# Designing a minibinder for a Bacillales acyl carrier protein

The target is an acyl carrier protein from Bacillales, or possibly one domain of it.

Target sequence: MVIQSNMSPKAIIDVWEITIPIFAKFNVPITDKALESNVDSEILLGLLAELNTAVGSSSVTCIEGG

Starting binder, 81 residues: PSEAEFTAGLARMYRRWYDAGVGEAGWPVMVALVRETDASSSRAEIARVFERALREEVSSPEARRKLREAFERFLRELFDN

Here is the predicted structure of the unmutated complex.
Amino acid sequence: MVIQSNMSPKAIIDVWEITIPIFAKFNVPITDKALESNVDSEILLGLLAELNTAVGSSSVTCIEGG
Amino acid sequence: PSEAEFTAGLARMYRRWYDAGVGEAGWPVMVALVRETDASSSRAEIARVFERALREEVSSPEARRKLREAFERFLRELFDN
């Protein structure tokens, strides 16, 4: 998982602008606060899954950990 | 346009808003576009959602102008036929 819950929306979109509509979908404003501090835990896992799918991370890192 | 092209277009549009200093003002408009339109929506439908959300959420004429400039570029980039 490249995108983690201790990252902020601002930091994430600076690297991966394709993630911007995903934050809009979940109604998560673009702040400099960590996701885990401002996003309800019930939606946080779904948000992280969509973010990592968008940047091509989840399918590669899930299967063949070291 | 494909779903991926639509999503990338939205992202690029918001980046332009952000760089112009109107990212916060435009966020409710971005949310409305994401929730109410998709890649299968017509240009006219997308424009209607944008203008309604702009009217409802953004009062500054300067912010409206900047948001609209990038939005019209987004439409041209997607529907350039």
């Amino acid at each position: 998982m490249v995108i983690q819950s201790n990252m902020s929306p601002k930091a994430i979109i600076d690297v991966w602008e394709i993630t911007i509509p995903i934050f809009a979908k979940f109604n998560v404003p673009i702040t400099d606060k960590a996701l885990e501090s401002n996003v309800d835990s019930e939606i946080l896992l779904g948000l992280l899954a969509e973010l990592n799918t968008a940047v091509g991370s989840s399918s590669v890192t899930c299967i063949e950990g070291g | 346009p494909s779903e991926a092209e639509f999503t990338a277009g939205l992202a690029r549009m918001y980046r332009r808003w952000y760089d112009a200093g109107v990212g916060e003002a435009g966020w409710p408009v971005m949310v409305a576009l994401v929730r109410e339109t998709d890649a299968s929506s017509s240009r006219a439908e997308i424009a209607r959602v944008f203008e309604r959300a702009l009217r409802e959420e953004v009062s500054s004429p300067e912010a409206r102008r900047k948001l609209r400039e990038a939005f019209e570029r987004f439409l041209r980039e997607l529907f350039d036929n």

The target's site combines a helical surface, where nonpolar Ile20, Pro21 and Ala24 lie among charged Lys10, Asp14, Glu17 and Lys25, with a loop from Asn27 to Ile30. All structures and binding outcomes here are computed predictions, untested by experiment.

Each round alters the parent, the best design so far. Residues belong to the binder unless marked as the target's.

## Round 1

Q: The Thr7Arg variant and the parent bind about equally. True or false?

A: True, in prediction, so the parent stays. In helix 1, Thr7 rests against target Ile18 and Pro21, which arginine only grazes. That packing seems to contribute little.

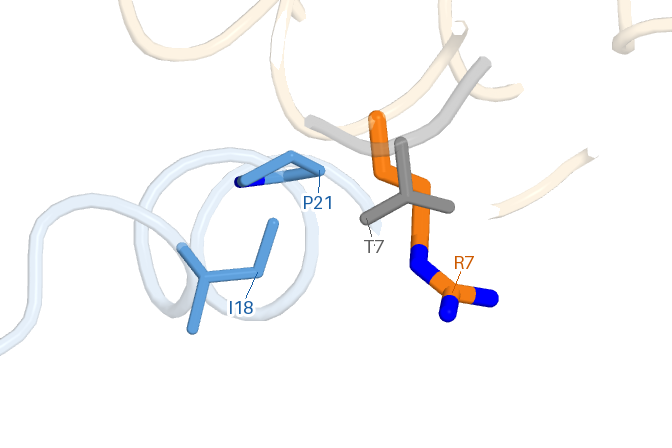
Thr7Arg beside target Ile18 and Pro21, with the old side chain gray, the new one orange and target residues blue. Throughout, dashed lines are the polar contacts of just the one model drawn; only those that persist from model to model count as bonds in the text.

## Round 2

Q: Would Val31Ala make binding weaker or stronger?

A: Much weaker, the prediction says. Val31 in helix 2 sits against target Ala24, which alanine hardly reaches. Removing two methyl groups probably leaves a gap.

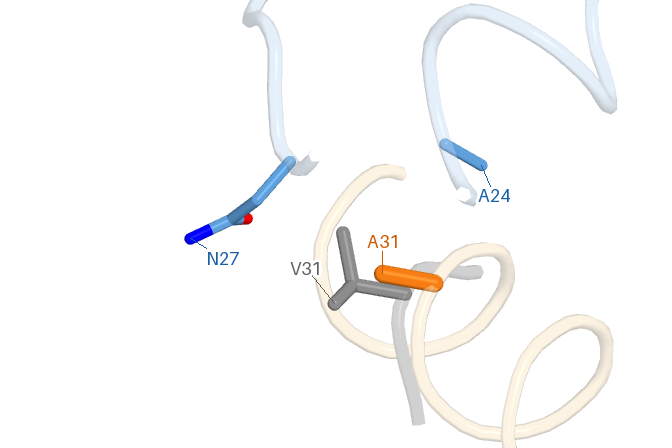
Val31Ala near target Ala24 and Asn27.

## Round 3

Q: After Met30Phe/Leu67Ile, does the binder attach better?

A: Yes, it is predicted to, and this becomes the parent. Met30 in helix 2 only brushes target Ala24, whereas phenylalanine covers target Ile20, Pro21 and Ala24. A broad ring plausibly suits this nonpolar patch, outweighing losses such as Arg15's salt bridge to target Glu17. Position 67 in helix 4 makes no lasting target contact, but its contribution cannot be separated.

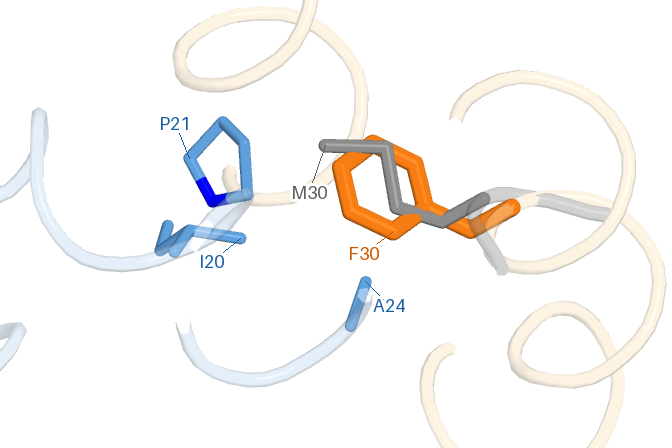
Met30Phe with target Ile20, Pro21 and Ala24.

## Round 4

Q: Does Ala11Pro/Arg15Val/Val31Leu/Val34Leu outperform the parent?

A: No, its predicted binding is far poorer. Valine at 15 loses the salt bridge to target Asp14, and leucine at 34 in helix 2 retains only target Pro21. Leu31 still meets target Ala24. Pro11 adds target Ile20 but may distort helix 1. No single substitution can be blamed.

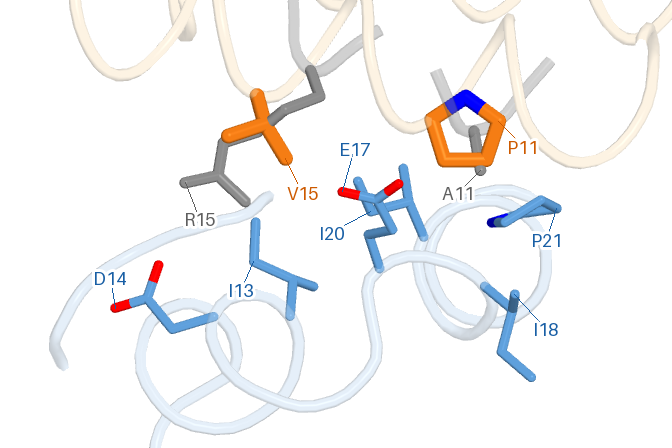
Ala11Pro/Arg15Val near target Asp14, Glu17, Ile20 and Pro21.

## Round 5

Q: Assume Thr7Tyr/Ala11Leu is introduced. Is binding predicted to drop?

A: Yes, sharply. Tyr7 loses hold of the target, while Leu11 adds target Ile18 and Ile20 to alanine's contacts. Further along helix 1, Tyr14, Arg15 and Tyr18 all lose interactions, suggesting that the added bulk displaces the helix.

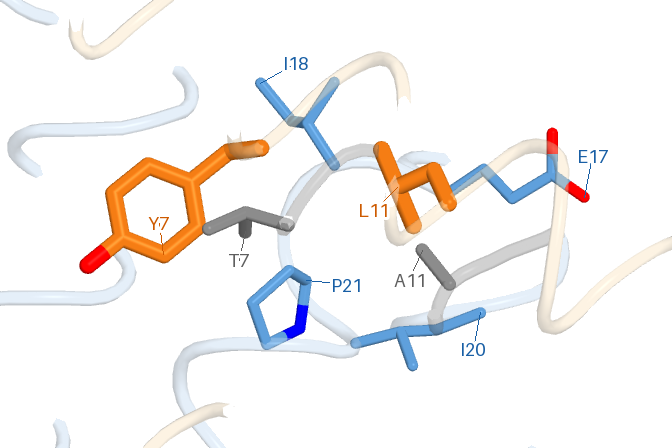
Thr7Tyr/Ala11Leu beside target Glu17, Ile18, Ile20 and Pro21.

## Round 6

Q: Ala11Ser/Val31Ala leaves binding about the same. True or false?

A: False; modelled binding is much worse. Serine gains a hydrogen bond to the backbone of target Glu17 but gives up target Pro21. Ala31 again scarcely reaches target Ala24, which, given round 2, could be explanation enough.

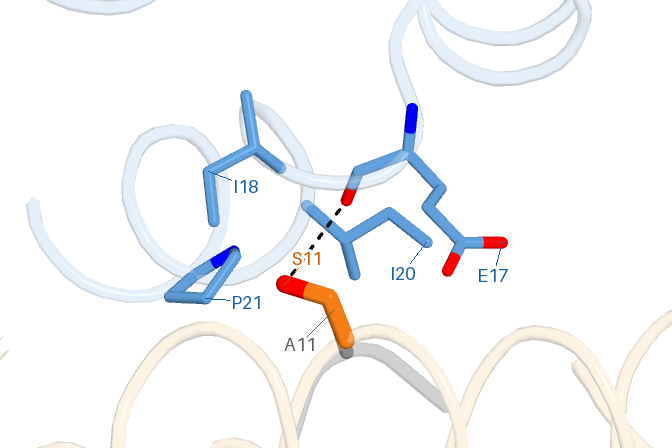
Ala11Ser near target Glu17 and Pro21.

## Round 7

Q: Would Phe6Trp/Pro28Lys/Ile46Thr/Glu57Arg bind more weakly or more strongly than the parent?

A: More strongly, by prediction, and all four substitutions carry forward. These positions in helices 1 to 3 have no steady contact with the target before or after, so contacts do not explain the gain.

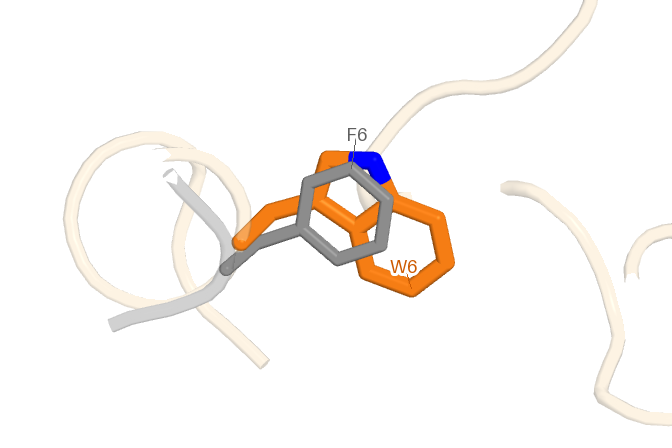
Phe6Trp, with no target residue near enough to draw.

## Round 8

Q: Does the binder attach better after Tyr14Trp/Phe30Thr?

A: No, it is expected to attach far less well. Tryptophan at 14 keeps target Ile30 but trades target Ile20 for Ile13. Small, polar threonine only skims target Ala24, probably leaving the patch beneath Phe30 poorly covered. Either substitution could contribute.

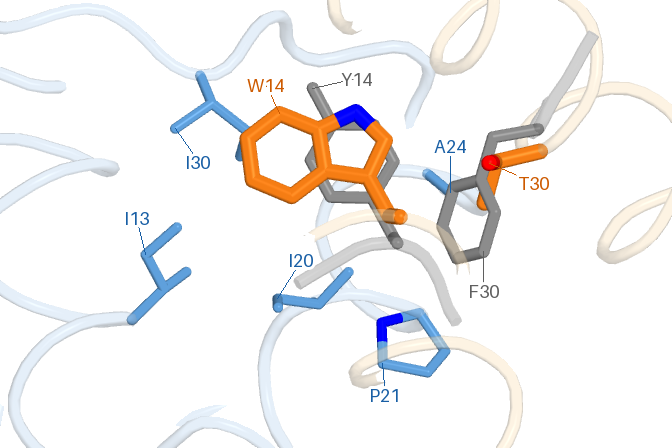
Tyr14Trp/Phe30Thr with target Ile13, Ile20, Ala24 and Ile30.

## Round 9

Q: Does Trp27Tyr/Val31Thr outperform the parent at binding?

A: No, it is predicted to underperform badly. Trp27 in helix 2 spans target Phe23, Ala24 and the loop, hydrogen bonding to target Asn27. Tyrosine gains backbone hydrogen bonds but loses that bond and the packing against target Phe23. Thr31 still meets target Ala24, with a hydroxyl replacing a methyl. Both positions may need nonpolar surface more than extra polar groups.

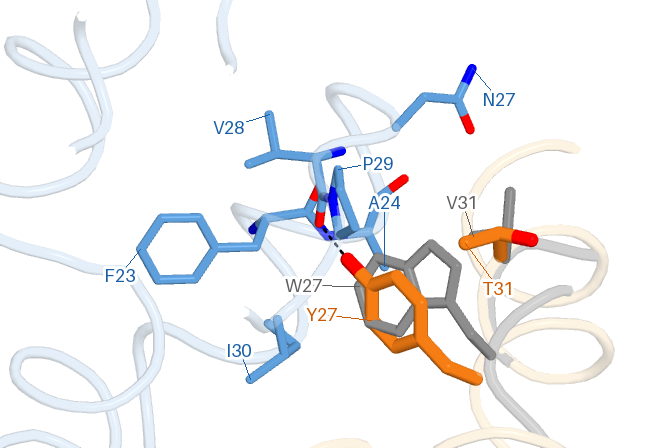
Trp27Tyr/Val31Thr beside target Phe23, Ala24 and Asn27 through Ile30.

## Round 10

Q: Suppose Ala11Phe/Arg15Ala/Tyr18Trp/Phe30Leu is introduced. Is binding predicted to fall?

A: Yes, steeply. In the parent, these residues engage both the target's helical surface and its loop. The variant cannot be placed reliably, so its contacts are unknown.

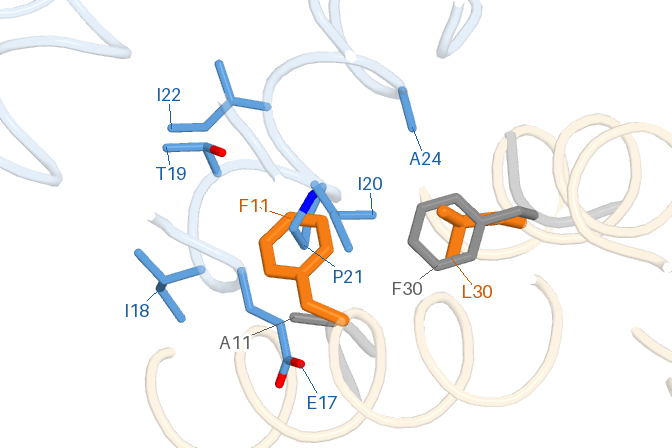
Ala11Phe/Phe30Leu laid onto the parent's pose, near target Glu17, Ile20, Pro21 and Ala24.

## Round 11

Q: The Ala70Tyr variant and the parent bind about equally. True or false?

A: False; the variant is predicted to bind better and becomes the parent. Neither side chain at this helix 4 position holds a target contact. Trp27 gains packing against target Asn27, while Arg15 nears the like charge of target Lys10. The benefit is presumably indirect.

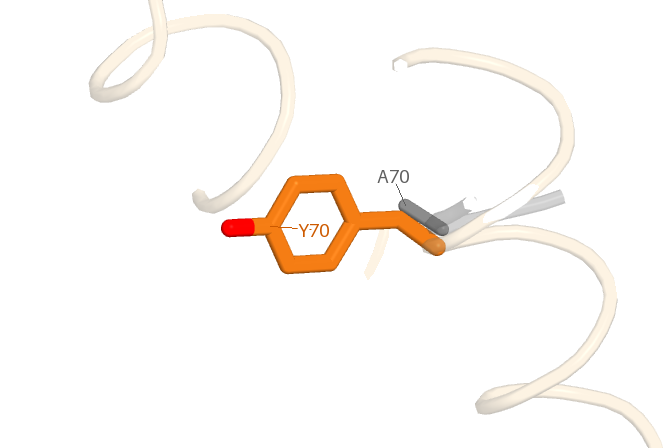
Ala70Tyr, with no target residue close enough to show.

## Round 12

Q: Would Tyr18Glu weaken binding or strengthen it?

A: Weaken it greatly, the prediction says. Tyr18 in helix 1 lies against target Lys10 and Ile30. Glutamate holds neither, despite a charge opposite to lysine's. Tyr14 also loses target Ile30, and Arg15 its salt bridge, so the ring seems to steady this whole region.

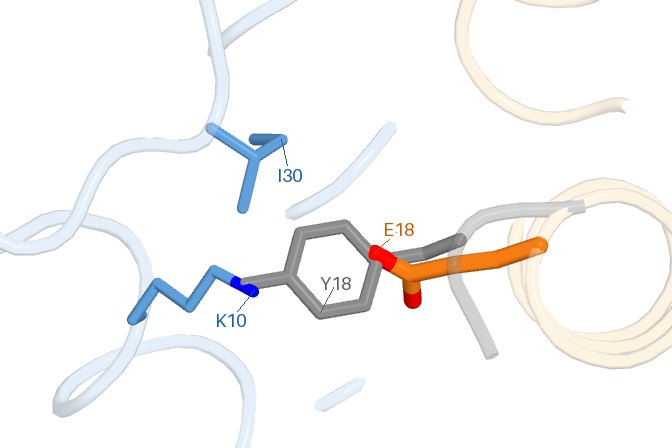
Tyr18Glu near target Lys10 and Ile30.

## Round 13

Q: With Phe30Met/Thr46Ile/Arg57Glu/Ile67Leu, does the binder attach better than before?

A: No, computed attachment is far worse. All four restore starting residues, and only position 30 touches the target steadily. Methionine keeps target Pro21 but loses target Ile20 and Ala24, which supports the ring's value without isolating it.

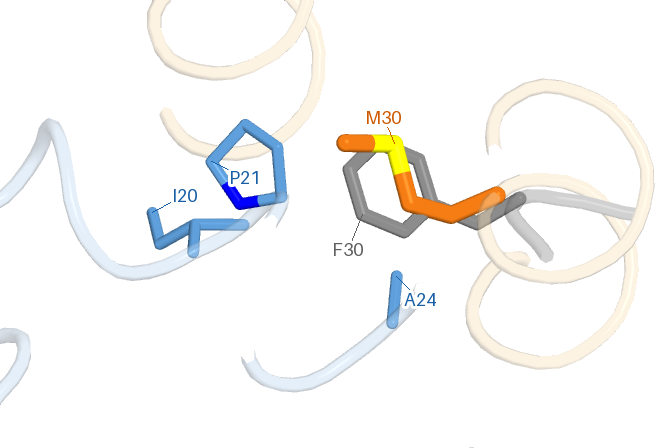
Phe30Met beside target Ile20, Pro21 and Ala24.

## Round 14

Q: Does Val31Ala, made in the current parent, outperform it?

A: No, predicted binding falls far short. As in round 2, contact with target Ala24 nearly vanishes, and now Trp27 also loses target Asn27. Valine's bulk appears important in both backgrounds.

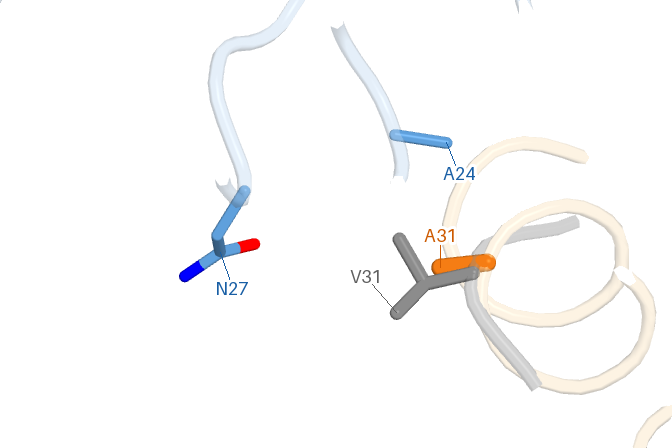
Val31Ala with target Ala24 and Asn27.

## Round 15

Q: Assume Ala8Asp/Phe30Tyr/Arg35Thr/Leu78Ala is introduced. Is binding predicted to drop?

A: Yes, by a wide margin. Tyr30 loses target Pro21, and Thr35 in helix 2 lacks arginine's hydrogen bond to the backbone of target Lys25. Asp8 in helix 1 brings a like charge toward target Glu17, while Ala78, off the interface, might loosen helix 4. Their effects cannot be untangled.

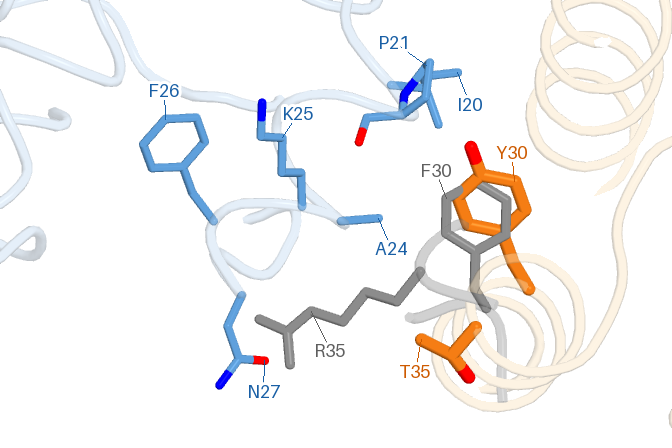
Phe30Tyr/Arg35Thr near target Ile20, Pro21, Ala24 and Lys25.

## Round 16

Q: Ala44Glu leaves binding roughly level. True or false?

A: True, as modelled, and the parent is kept. This helix 3 position stays off the interface. Val34 gains contact with target Lys25, without evident benefit.

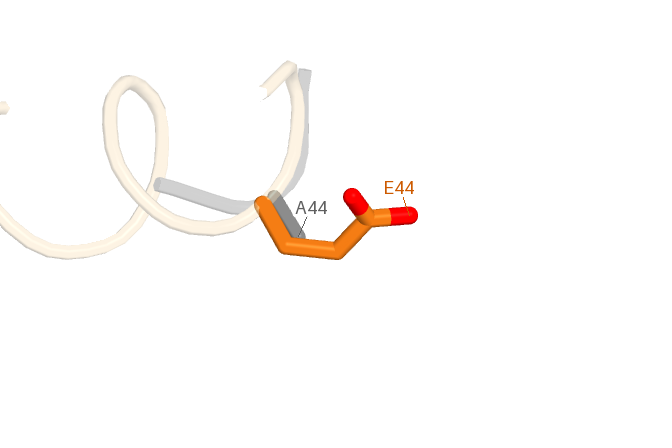
Ala44Glu, with no target residue within drawing range.

## Round 17

Q: Would Leu10Glu/Ala11Leu/Arg15Tyr/Val31Phe give weaker or stronger binding?

A: Far weaker, by prediction. No dependable pose emerges, so new contacts cannot be read. Removing Arg15's charge near target Asp14, crowding positions 11 and 31, and adding charge at 10 are all possible causes.

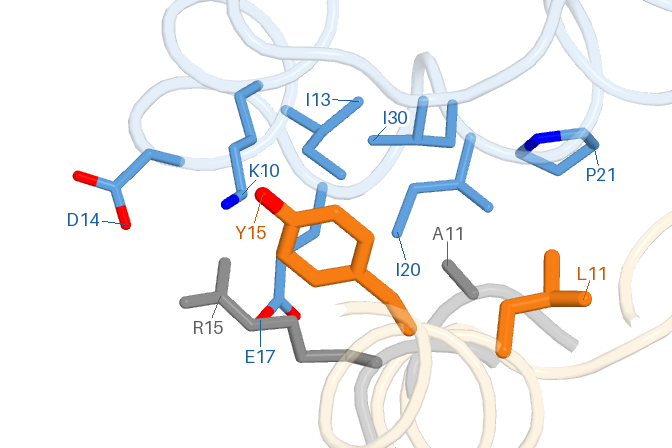
Ala11Leu/Arg15Tyr with target Lys10, Asp14, Glu17 and Pro21.

## Round 18

Q: Does Phe30Leu/Val31Thr/Arg35Thr/Tyr70Ala outperform the parent?

A: No, it is predicted to bind much worse. Leu30 reaches only target Ala24, Thr31 meets that same residue with a more polar side chain, and Thr35 loses the hydrogen bond to target Lys25. Ala70 undoes round 11, and Arg15's salt bridge shifts from target Asp14 to Glu17. Several losses probably add up.

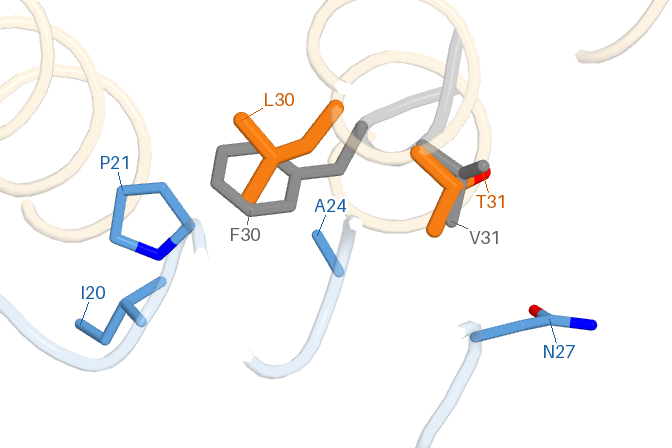
Phe30Leu/Val31Thr beside target Ile20, Pro21, Ala24 and Asn27.

## What this target wants

The best design comes from round 11. It carries Phe6Trp/Pro28Lys/Met30Phe/Ile46Thr/Glu57Arg/Leu67Ile/Ala70Tyr and is predicted to bind far better than the start, with a confidently modelled interface.

Final sequence: PSEAEWTAGLARMYRRWYDAGVGEAGWKVFVALVRETDASSSRAETARVFERALRERVSSPEARRKIREYFERFLRELFDN

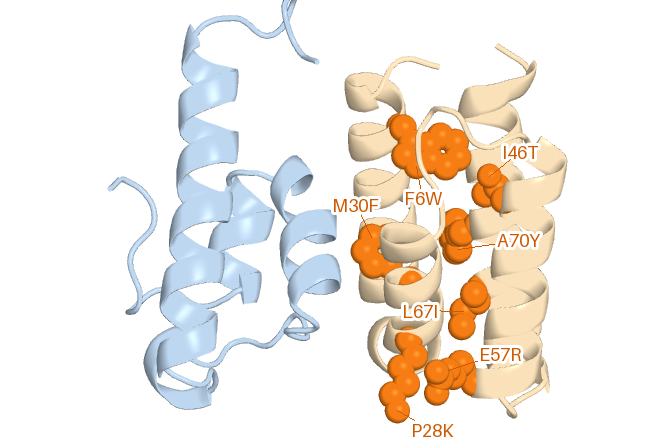
The final complex, with the target pale blue, the binder pale orange and side chains that differ from the start as orange spheres.

The predictions favor a nonpolar face on helix 2: phenylalanine at 30 across target Ile20, Pro21 and Ala24, valines at 31 and 34, and tryptophan at 27 along the target's loop. Arg35 adds a hydrogen bond to the target's backbone. On helix 1, they favor small alanine at 11, tyrosines at 14 and 18, and arginine at 15 facing target Asp14.

The evidence is cleanest for Val31, Tyr18 and, away from the interface, Tyr70, each tested alone. The other preferences are inferred from combined substitutions. The predictions argue against shrinking Val31 or making position 18 acidic and, less directly, against crowding position 11, removing Arg15 or replacing the rings at 27 and 30.